Interviewer: The target is a DUF985 domain-containing protein from Rubrivivax, with this sequence: MPERAQALIDRLKLKPHPEGGHYAELYRSQQTVATARGERRGLTTIDFLLVRGERSAWHRVRSCEVWHLLEGGPLALWQLSPDLQTIEQVVLDADCRRHVVPADWWQTAEPMGEFAYCGATVGPGFEFEDFGFGRDDAALRSAIGRLAPDLHRLL

The starting minibinder is: SSKYRGYYAAVMVRDKDDPEDIEGAARRAARALREGADVLVFGRPEDSYLRAADLVRRRAEELLGEELDLLELGKDPQILMAIYRIRNRR

Structure prediction before any mutation:
Amino acid sequence: MPERAQALIDRLKLKPHPEGGHYAELYRSQQTVATARGERRGLTTIDFLLVRGERSAWHRVRSCEVWHLLEGGPLALWQLSPDLQTIEQVVLDADCRRHVVPADWWQTAEPMGEFAYCGATVGPGFEFEDFGFGRDDAALRSAIGRLAPDLHRLL
Amino acid sequence: SSKYRGYYAAVMVRDKDDPEDIEGAARRAARALREGADVLVFGRPEDSYLRAADLVRRRAEELLGEELDLLELGKDPQILMAIYRIRNRR
């Protein structure tokens, strides 16, 4: 564990995230909105930390998610379209610190350096029911094998 | 204190009241533990999921023939989670 990453975990009180790395929820709005899946908060945001050797496992959120590289990096991020036809890579670094993963797109990420400390903002806000792992989705696993087989390691 | 634990294999309990979901989670947890990973069991941020995590742990212990230690238990607005390790693992 890099000293800076450990200091961030301690100061920000980060805890393990099911998709990988460490996180803490910073904010959950009181404003709500109606969605096809029911009422949701207007937005939620977290601190999110990935250390070398960790990854954000392939997953999908039913809302849009903004990644913001706050410290460290670079961060390699991939997103795969809901129709399972296209995959795109974005690298977050000092010159390009933000990316929006659209709702329902599959996504995965890993640090390219010692760590990547990020913000992750979800709107409409995150609820457990909105989250699903790629490894539990046969169609996604097949699409990764077809489009980018080397990225099966991020499941 | 909070220490980086390296890789956790994450296992979801989507429906605490579905015995097949509990069994599937336990089998996935046991496989990951046998392969040397700690396991993170998680579900909805509701106290009823404490029992679900415990049911997964107990069933995984049966499948492994090994006892598990609880390393961490947490709840926040997004999830409830518990992290387990095979007892006496280095």
């Amino acid at each position: 564990m890099p000293e800076r990453a450990q200091a961030l975990i301690d100061r920000l009180k980060l805890k393990p995230h099911p998709e990988g790395g460490h996180y803490a929820e910073l904010y959950r709005s009181q404003q709500t909105v109606a969605t096809a899946r029911g009422e949701r908060r207007g937005l939620t945001t977290i601190d999110f930390l990935l250390v070398r050797g960790e990854r954000s496992a392939w997953h999908r959120v039913r809302s849009c998610e903004v990644w913001h590289l706050l410290e460290g990096g670079p961060l390699a991020l991939w997103q795969l379209s809901p129709d399972l036809q296209t995959i795109e890579q974005v690298v977050l670094d000092a010159d390009c610190r933000r990316h929006v993963v659209p709702a329902d797109w599959w996504q995965t990420a890993e640090p390219m350096g010692e760590f990547a400390y990020c913000g992750a903002t979800v709107g409409p806000g995150f609820e457990f029911e909105d989250f699903g792992f790629g490894r539990d989705d046969a169609a996604l696993r097949s699409a990764i094998g077809r489009l980018a087989p080397d990225l099966h390691r991020l499941l | 204190s909070s220490k980086y634990r390296g890789y956790y294999a994450a296992v979801m309990v989507r429906d605490k009241d579905d015995p097949e979901d509990i069994e599937g989670a336990a089998r996935r947890a046991a496989r990951a533990l046998r392969e040397g990973a700690d396991v993170l069991v998680f579900g909805r941020p509701e106290d009823s999921y404490l029992r679900a995590a415990d049911l997964v742990r107990r069933r995984a212990e049966e499948l492994l023939g090994e006892e598990l230690d609880l390393l961490e238990l947490g709840k926040d607005p997004q999830i409830l989670m518990a992290i387990y390790r095979i007892r006496n693992r280095r």

All structures and changes in binding here are computed predictions, not measurements.

Should the binder edit F42L go into affinity maturation?

Designer: No; it is predicted to undermine binding severely. On the binder's second strand, F42 rests against the target's P18, F128, F131 and F133. With leucine, no reliable bound arrangement emerges. The smaller side chain probably cannot replace a broad ring among those aromatic residues.

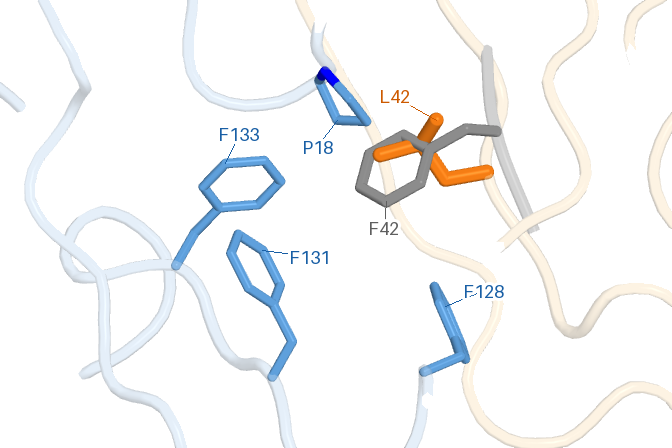
F42L, with the old side chain in gray, the new one in orange, and target residues P18, F128, F131 and F133 in blue. The close-ups each come from a single predicted structure, whose polar contacts are dashed; a bond that most other predictions lack is treated as absent in the text.

Interviewer: Does the K75I variant outperform the working design?

Designer: It is predicted to underperform by a wide margin. K75, on the binder's third strand, only grazes the target's K15, yet the isoleucine variant cannot be placed with confidence. So faint a contact does not explain the loss.

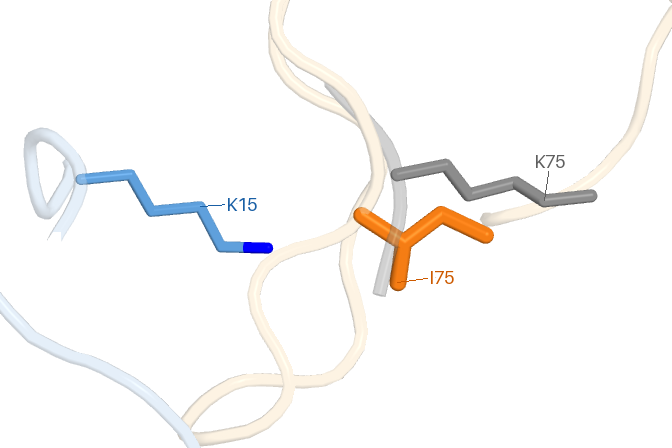
K75I laid onto the earlier design's pose, with target residue K15.

Interviewer: Does D76E make the binder more or less effective?

Designer: Less effective, in the prediction. The binder's loop residue D76 forms a salt bridge with the target's K15 and a hydrogen bond to its Y23. Glutamate still touches both and keeps the bridge, but loses the hydrogen bond, perhaps because its extra carbon misaligns the carboxylate.

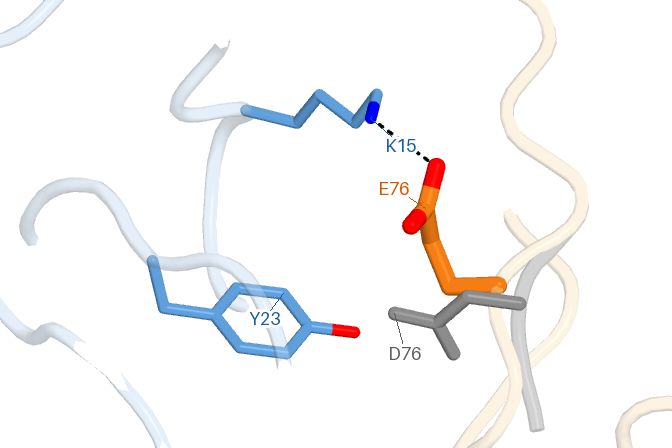
D76E with target residues K15 and Y23.

Interviewer: Should S2H be carried forward?

Designer: It is optional; predicted binding is about the same. The binder's loop serine just brushes the target's L14, and histidine finds no lasting partner. Little seems to be at stake, and serine stays.

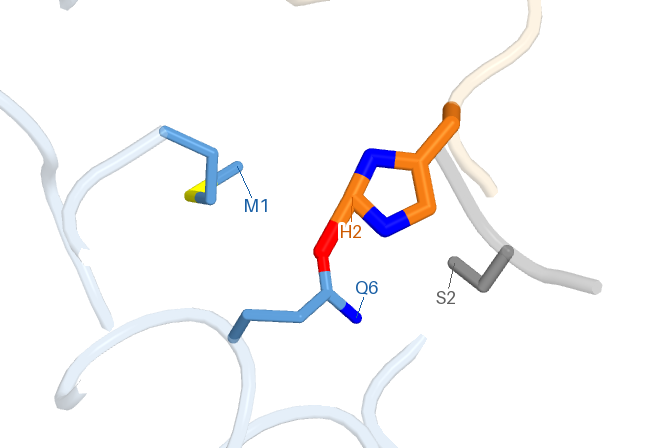
S2H, with the old binder laid onto the new pose, and target residues M1 and Q6.

Interviewer: Would you say I79H binds better than the working design?

Designer: No, it is expected to bind far worse. I79 reaches from a binder loop to the target's P18, whereas histidine leaves the complex without a dependable pose. A more polar side chain may be a poor partner for proline's nonpolar ring.

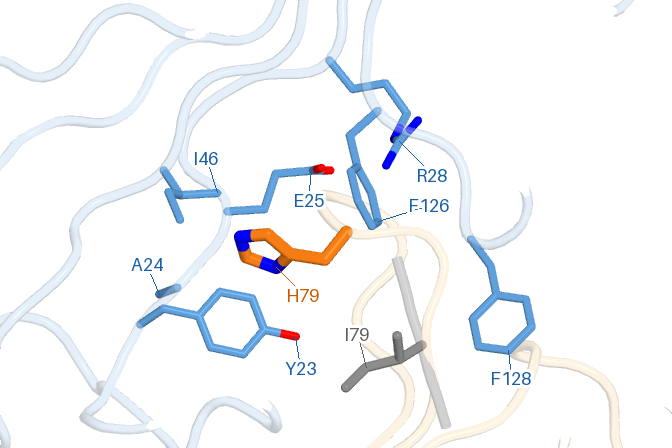
I79H laid onto the earlier design's pose, with target residues including Y23, F126 and F128.

Interviewer: What does A10V+Q78R do to the binder's effectiveness?

Designer: It sharply lowers predicted binding. A10, on the binder's first strand, sits against the target's P18 and F133 and makes a backbone hydrogen bond to its R135. The binder's loop residue Q78 hydrogen-bonds to target E25 and touches target F126. The variant has no trustworthy placement. Branched valine or long arginine could crowd these sites, but their effects cannot be separated.

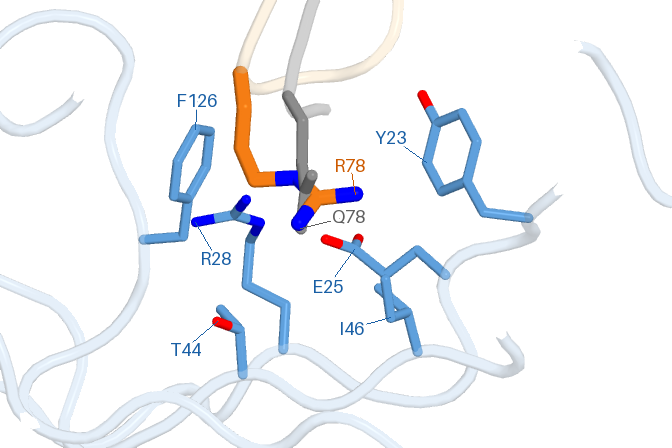
Q78R with target residues including E25, R28 and F126.

Interviewer: Does R44K belong in affinity maturation?

Designer: Yes; it is predicted to boost binding, so it enters the working design. In this binder loop, arginine and lysine both lie against the target's F128 and E129 and form a salt bridge with the latter. Positive charge suits that acidic partner, though the unchanged contacts do not show why lysine does better.

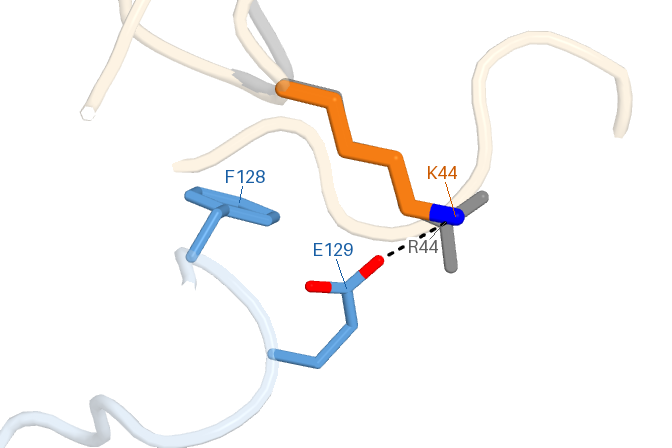
R44K with target residues F128 and E129.

Interviewer: Does G74L+I79F outperform the working design, which now has K44?

Designer: It does in the prediction, and both edits are kept. G74, on the binder's third strand, has no stable target contact, while leucine reaches the target's P16. Phenylalanine at binder position 79 keeps target P18 and adds H17, F126 and F128. The binder's M81 also shifts from target P16 to P18. Fuller coverage of these rings plausibly helps, but neither edit can take the credit alone.

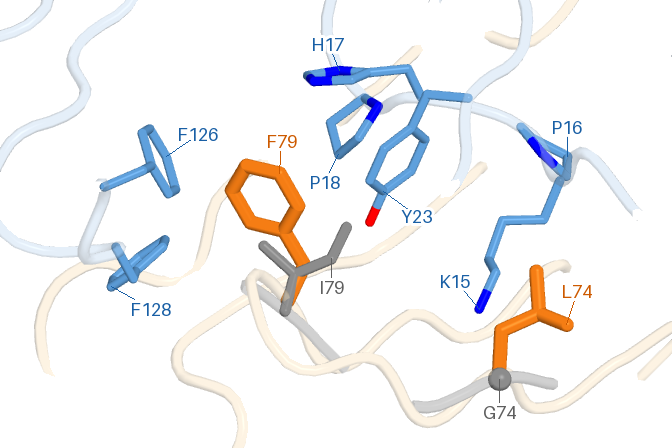
G74L+I79F with target residues including P16, H17, P18, F126 and F128.

Interviewer: Is the binder more or less effective with Y8M+F79Y?

Designer: About equally effective, as modelled, so neither edit is kept. Methionine at position 8, on the binder's first strand, touches the target's P16 as tyrosine does. The binder's Y79 retains phenylalanine's partners and adds target Y23. Meanwhile binder L40 gains target P16, binder L74 trades that proline for target K15, and binder M12 loses target F133. The gains and losses may cancel.

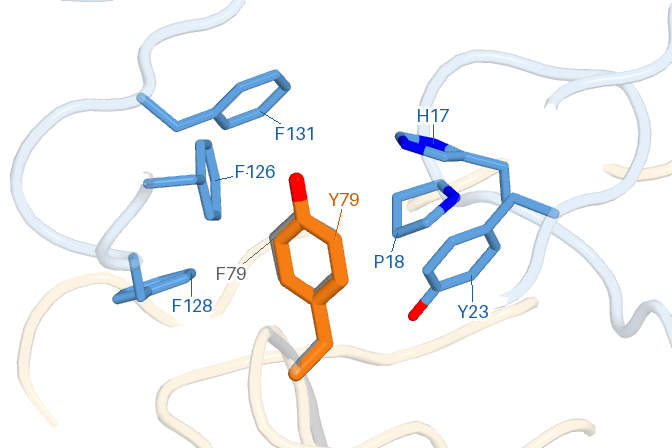
F79Y with target residues including H17, P18, Y23, F126 and F128.

Interviewer: Should M12Y go forward?

Designer: No; it is expected to weaken binding greatly. M12, on the binder's first strand, nestles against the target's F128, F131 and F133. Tyrosine gains a hydrogen bond to target D136 but gives up F131. Flexible methionine probably follows this aromatic surface better than a rigid ring, and the new bond does not appear to compensate.

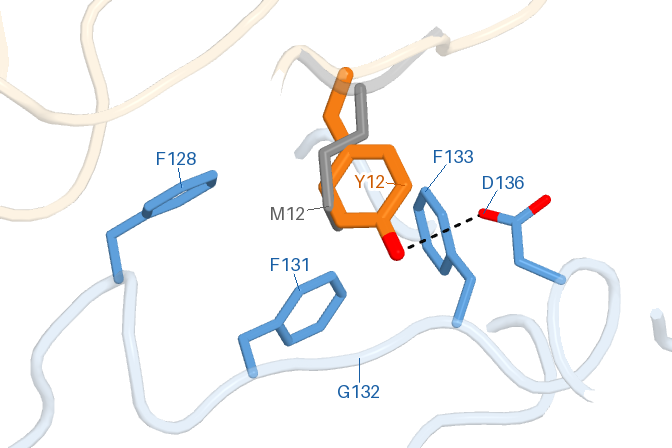
M12Y with target residues including F128, F131, F133 and D136.

Interviewer: Is it fair to say A10M+P45V beats the working design?

Designer: No, its predicted binding falls far short. Methionine at binder position 10 still meets the target's P18 and F133, but the backbone hydrogen bond to its R135 disappears. In a binder loop, valine loses P45's light touch on target F128, while binder F79 gains target F131. Extra bulk may displace the strand, or removing proline may loosen the loop; either edit could be responsible.

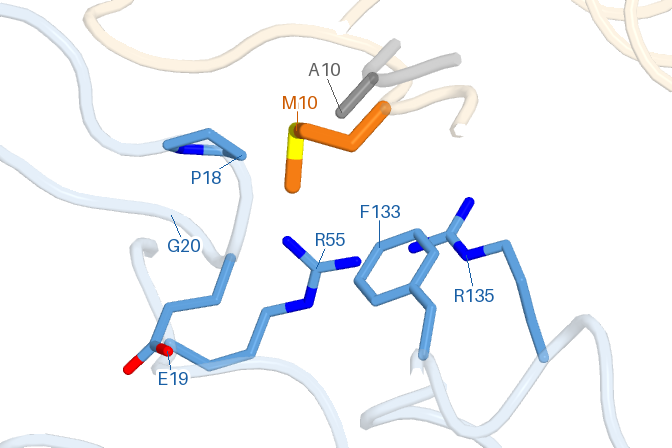
A10M with target residues including P18, F133 and R135.

Interviewer: Does P77D change how effective the binder is?

Designer: Not appreciably in the prediction, so proline stays. The binder's loop residue P77 leans on the target's E25 and makes a backbone hydrogen bond to its R28. Aspartate keeps that bond and lies against R28, but brings negative charge near E25, so attraction and repulsion may balance. Elsewhere, binder F79 gains target Y23 and binder L74 loses target P16.

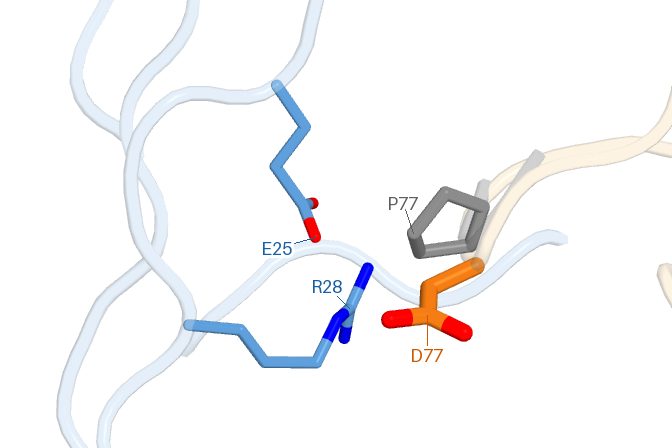
P77D with target residues E25 and R28.

Interviewer: Is R14M one to take into affinity maturation?

Designer: No; it is predicted to undermine binding. The binder's loop residue R14 hydrogen-bonds to the backbone of target F131 in the starting design, but in the working design it only skims the target's F128, F131 and G132. Methionine skims just F128 and F131. Arginine's charge or hydrogen-bonding ability may matter, though these faint contacts leave the cause open.

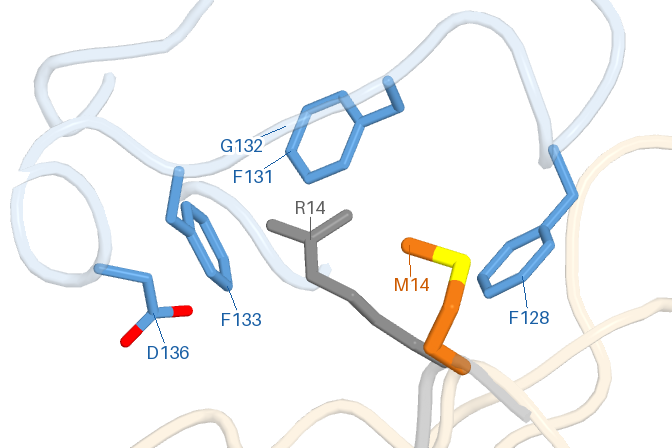
R14M with target residues including F128, F131 and G132.

Interviewer: Does the P77G variant outperform the working design?

Designer: Yes, by a large predicted margin, and it becomes the working design. Glycine gives up proline's contact with the target's E25 but preserves the backbone hydrogen bond to its R28. Binder S1 now meets target K13, and binder S2 and L74 meet target K15, with L74 leaving target P16. Glycine allows backbone angles that proline forbids, which may let the binder settle more comfortably.

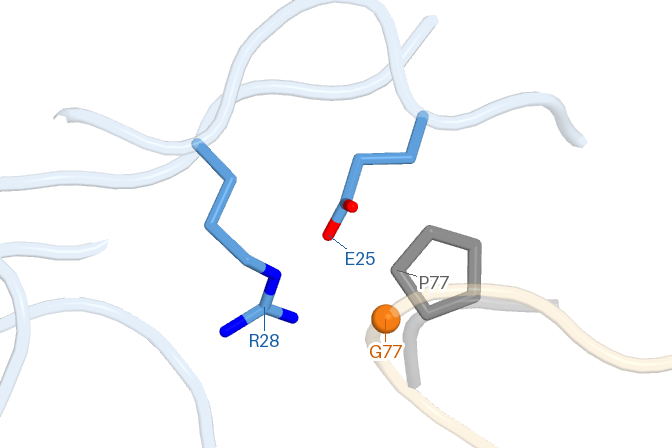
P77G with target residues E25 and R28.

Interviewer: Does S1M+E66R leave the binder more or less effective?

Designer: Less effective, by prediction. Both edits lie in binder loops. Methionine loses serine's contact with the target's K13, while position 66 has no steady target partner with either charge. Binder S2 and Y4 also lose target K15 and P16, respectively, although binder R14 regains its hydrogen bond to target F131. A loosened amino terminus could explain this, but the charge reversal may contribute.

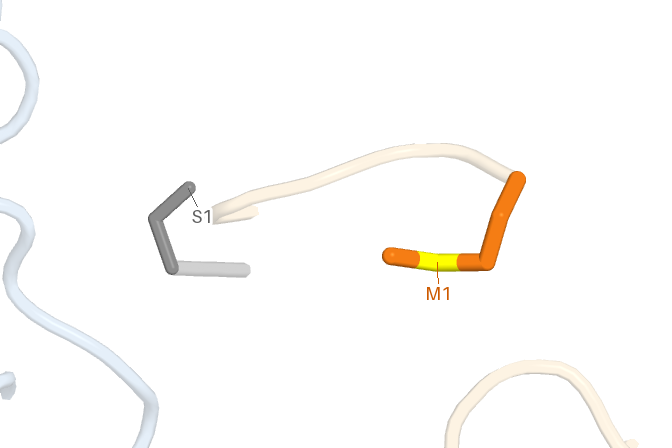
S1M, with the old binder laid onto the new pose and no target residue close enough to be drawn.

Interviewer: Should G77S+Q78D be carried forward?

Designer: No; modelled binding drops steeply. Serine at binder position 77 touches the target's R28 but lacks glycine's backbone hydrogen bond. Aspartate at 78 keeps target F126 and forms a salt bridge with R28, yet replaces glutamine's hydrogen bond to target E25 with a close approach of like charges. The binder's S1, S2 and Y4 lose contacts too. Repulsion, an altered loop or both may outweigh the new bridge.

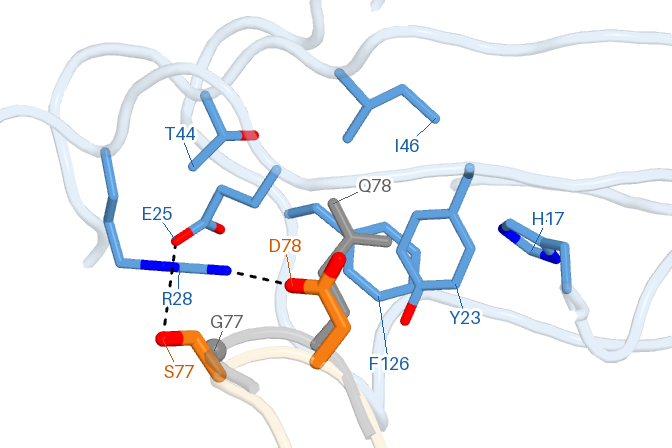
G77S+Q78D with target residues including E25, R28 and F126.

Interviewer: Would you say F42I+G77A binds better than the working design?

Designer: No, it is predicted to do much worse. Isoleucine at binder position 42 keeps the target's P18, F128 and F133 but misses F131. Alanine at 77 rests on target R28 without the backbone hydrogen bond. Binder D76 no longer lies against target Y23, and binder S1 and S2 lose their contacts. The result echoes F42L, although losing glycine may matter as well.

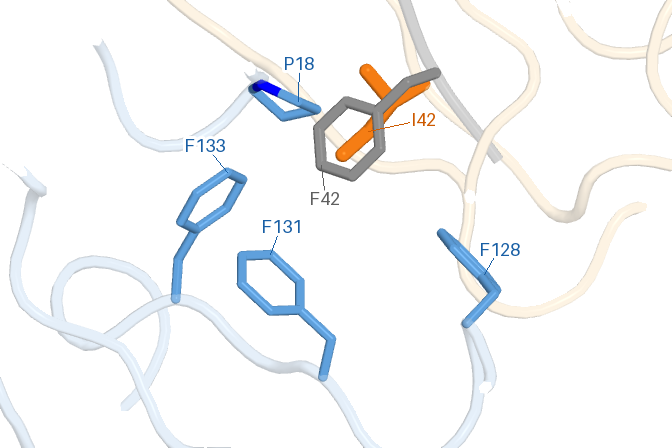
F42I with target residues P18, F128, F131 and F133.

Interviewer: How does G43I affect the binder's effectiveness?

Designer: It is expected to make it far less effective. At this position on the binder's second strand, glycine and isoleucine both only graze the target's F128. The losses appear elsewhere: binder S1 and S2 leave target K13 and K15, and binder Y8 loses a hydrogen bond to the backbone of target H17. Added bulk may shift the binder, but the local contact offers no explanation.

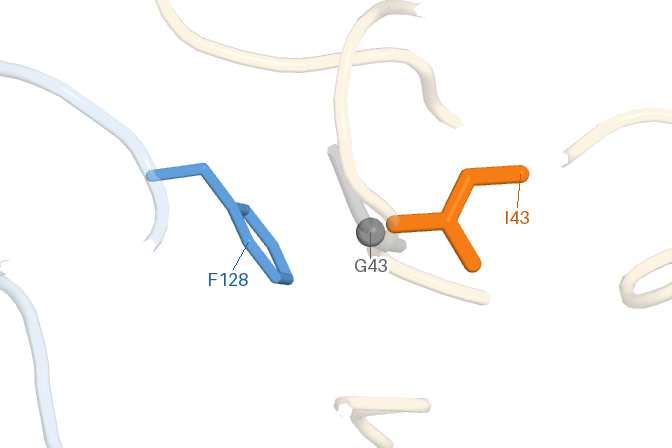
G43I with target residue F128.

Interviewer: Which design comes out best overall?

Designer: The one carrying R44K+G74L+P77G+I79F. It is predicted to bind far better than the start, and its interface is modelled with confidence. Its sequence is: SSKYRGYYAAVMVRDKDDPEDIEGAARRAARALREGADVLVFGKPEDSYLRAADLVRRRAEELLGEELDLLELLKDGQFLMAIYRIRNRR

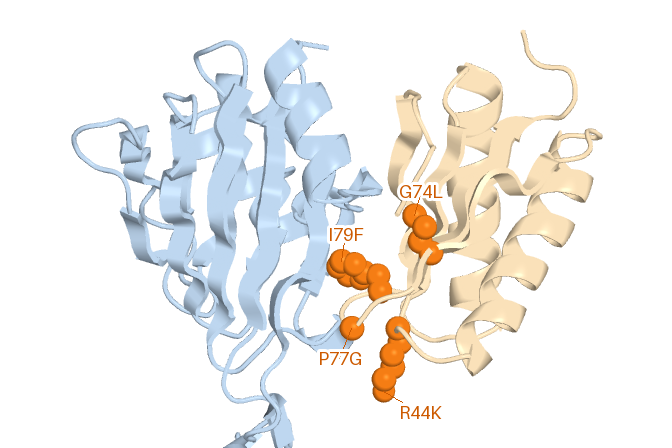
The whole final complex, with the target in pale blue, the binder in pale orange and the side chains that differ from the start as orange spheres.

Interviewer: What does this target want from a binder?

Designer: The predictions favor close nonpolar packing over the target's P18, F126, F128, F131 and F133. On the binder, that means phenylalanine at 42, flexible methionine at 12, and probably phenylalanine or tyrosine at 79, accompanied by leucine at 74.

Around that core, they favor well-fitted polar partners: lysine at binder position 44 for target E129, aspartate at 76 for target K15 and Y23, and probably glutamine at 78 for target E25. Glycine is preferred at binder positions 43 and 77, and alanine seems suited to 10, with the backbones of 77 and 10 bonding to the target's R28 and R135, respectively. The binder's R14 and K75 are worth keeping despite their faint contacts.

The predictions argue against an aliphatic replacement at binder position 42, histidine at 79, tyrosine at 12, bulk at 43 and a longer acid at 76. They also suggest that a new hydrogen bond or salt bridge can be a poor trade when it costs existing packing or backbone bonds.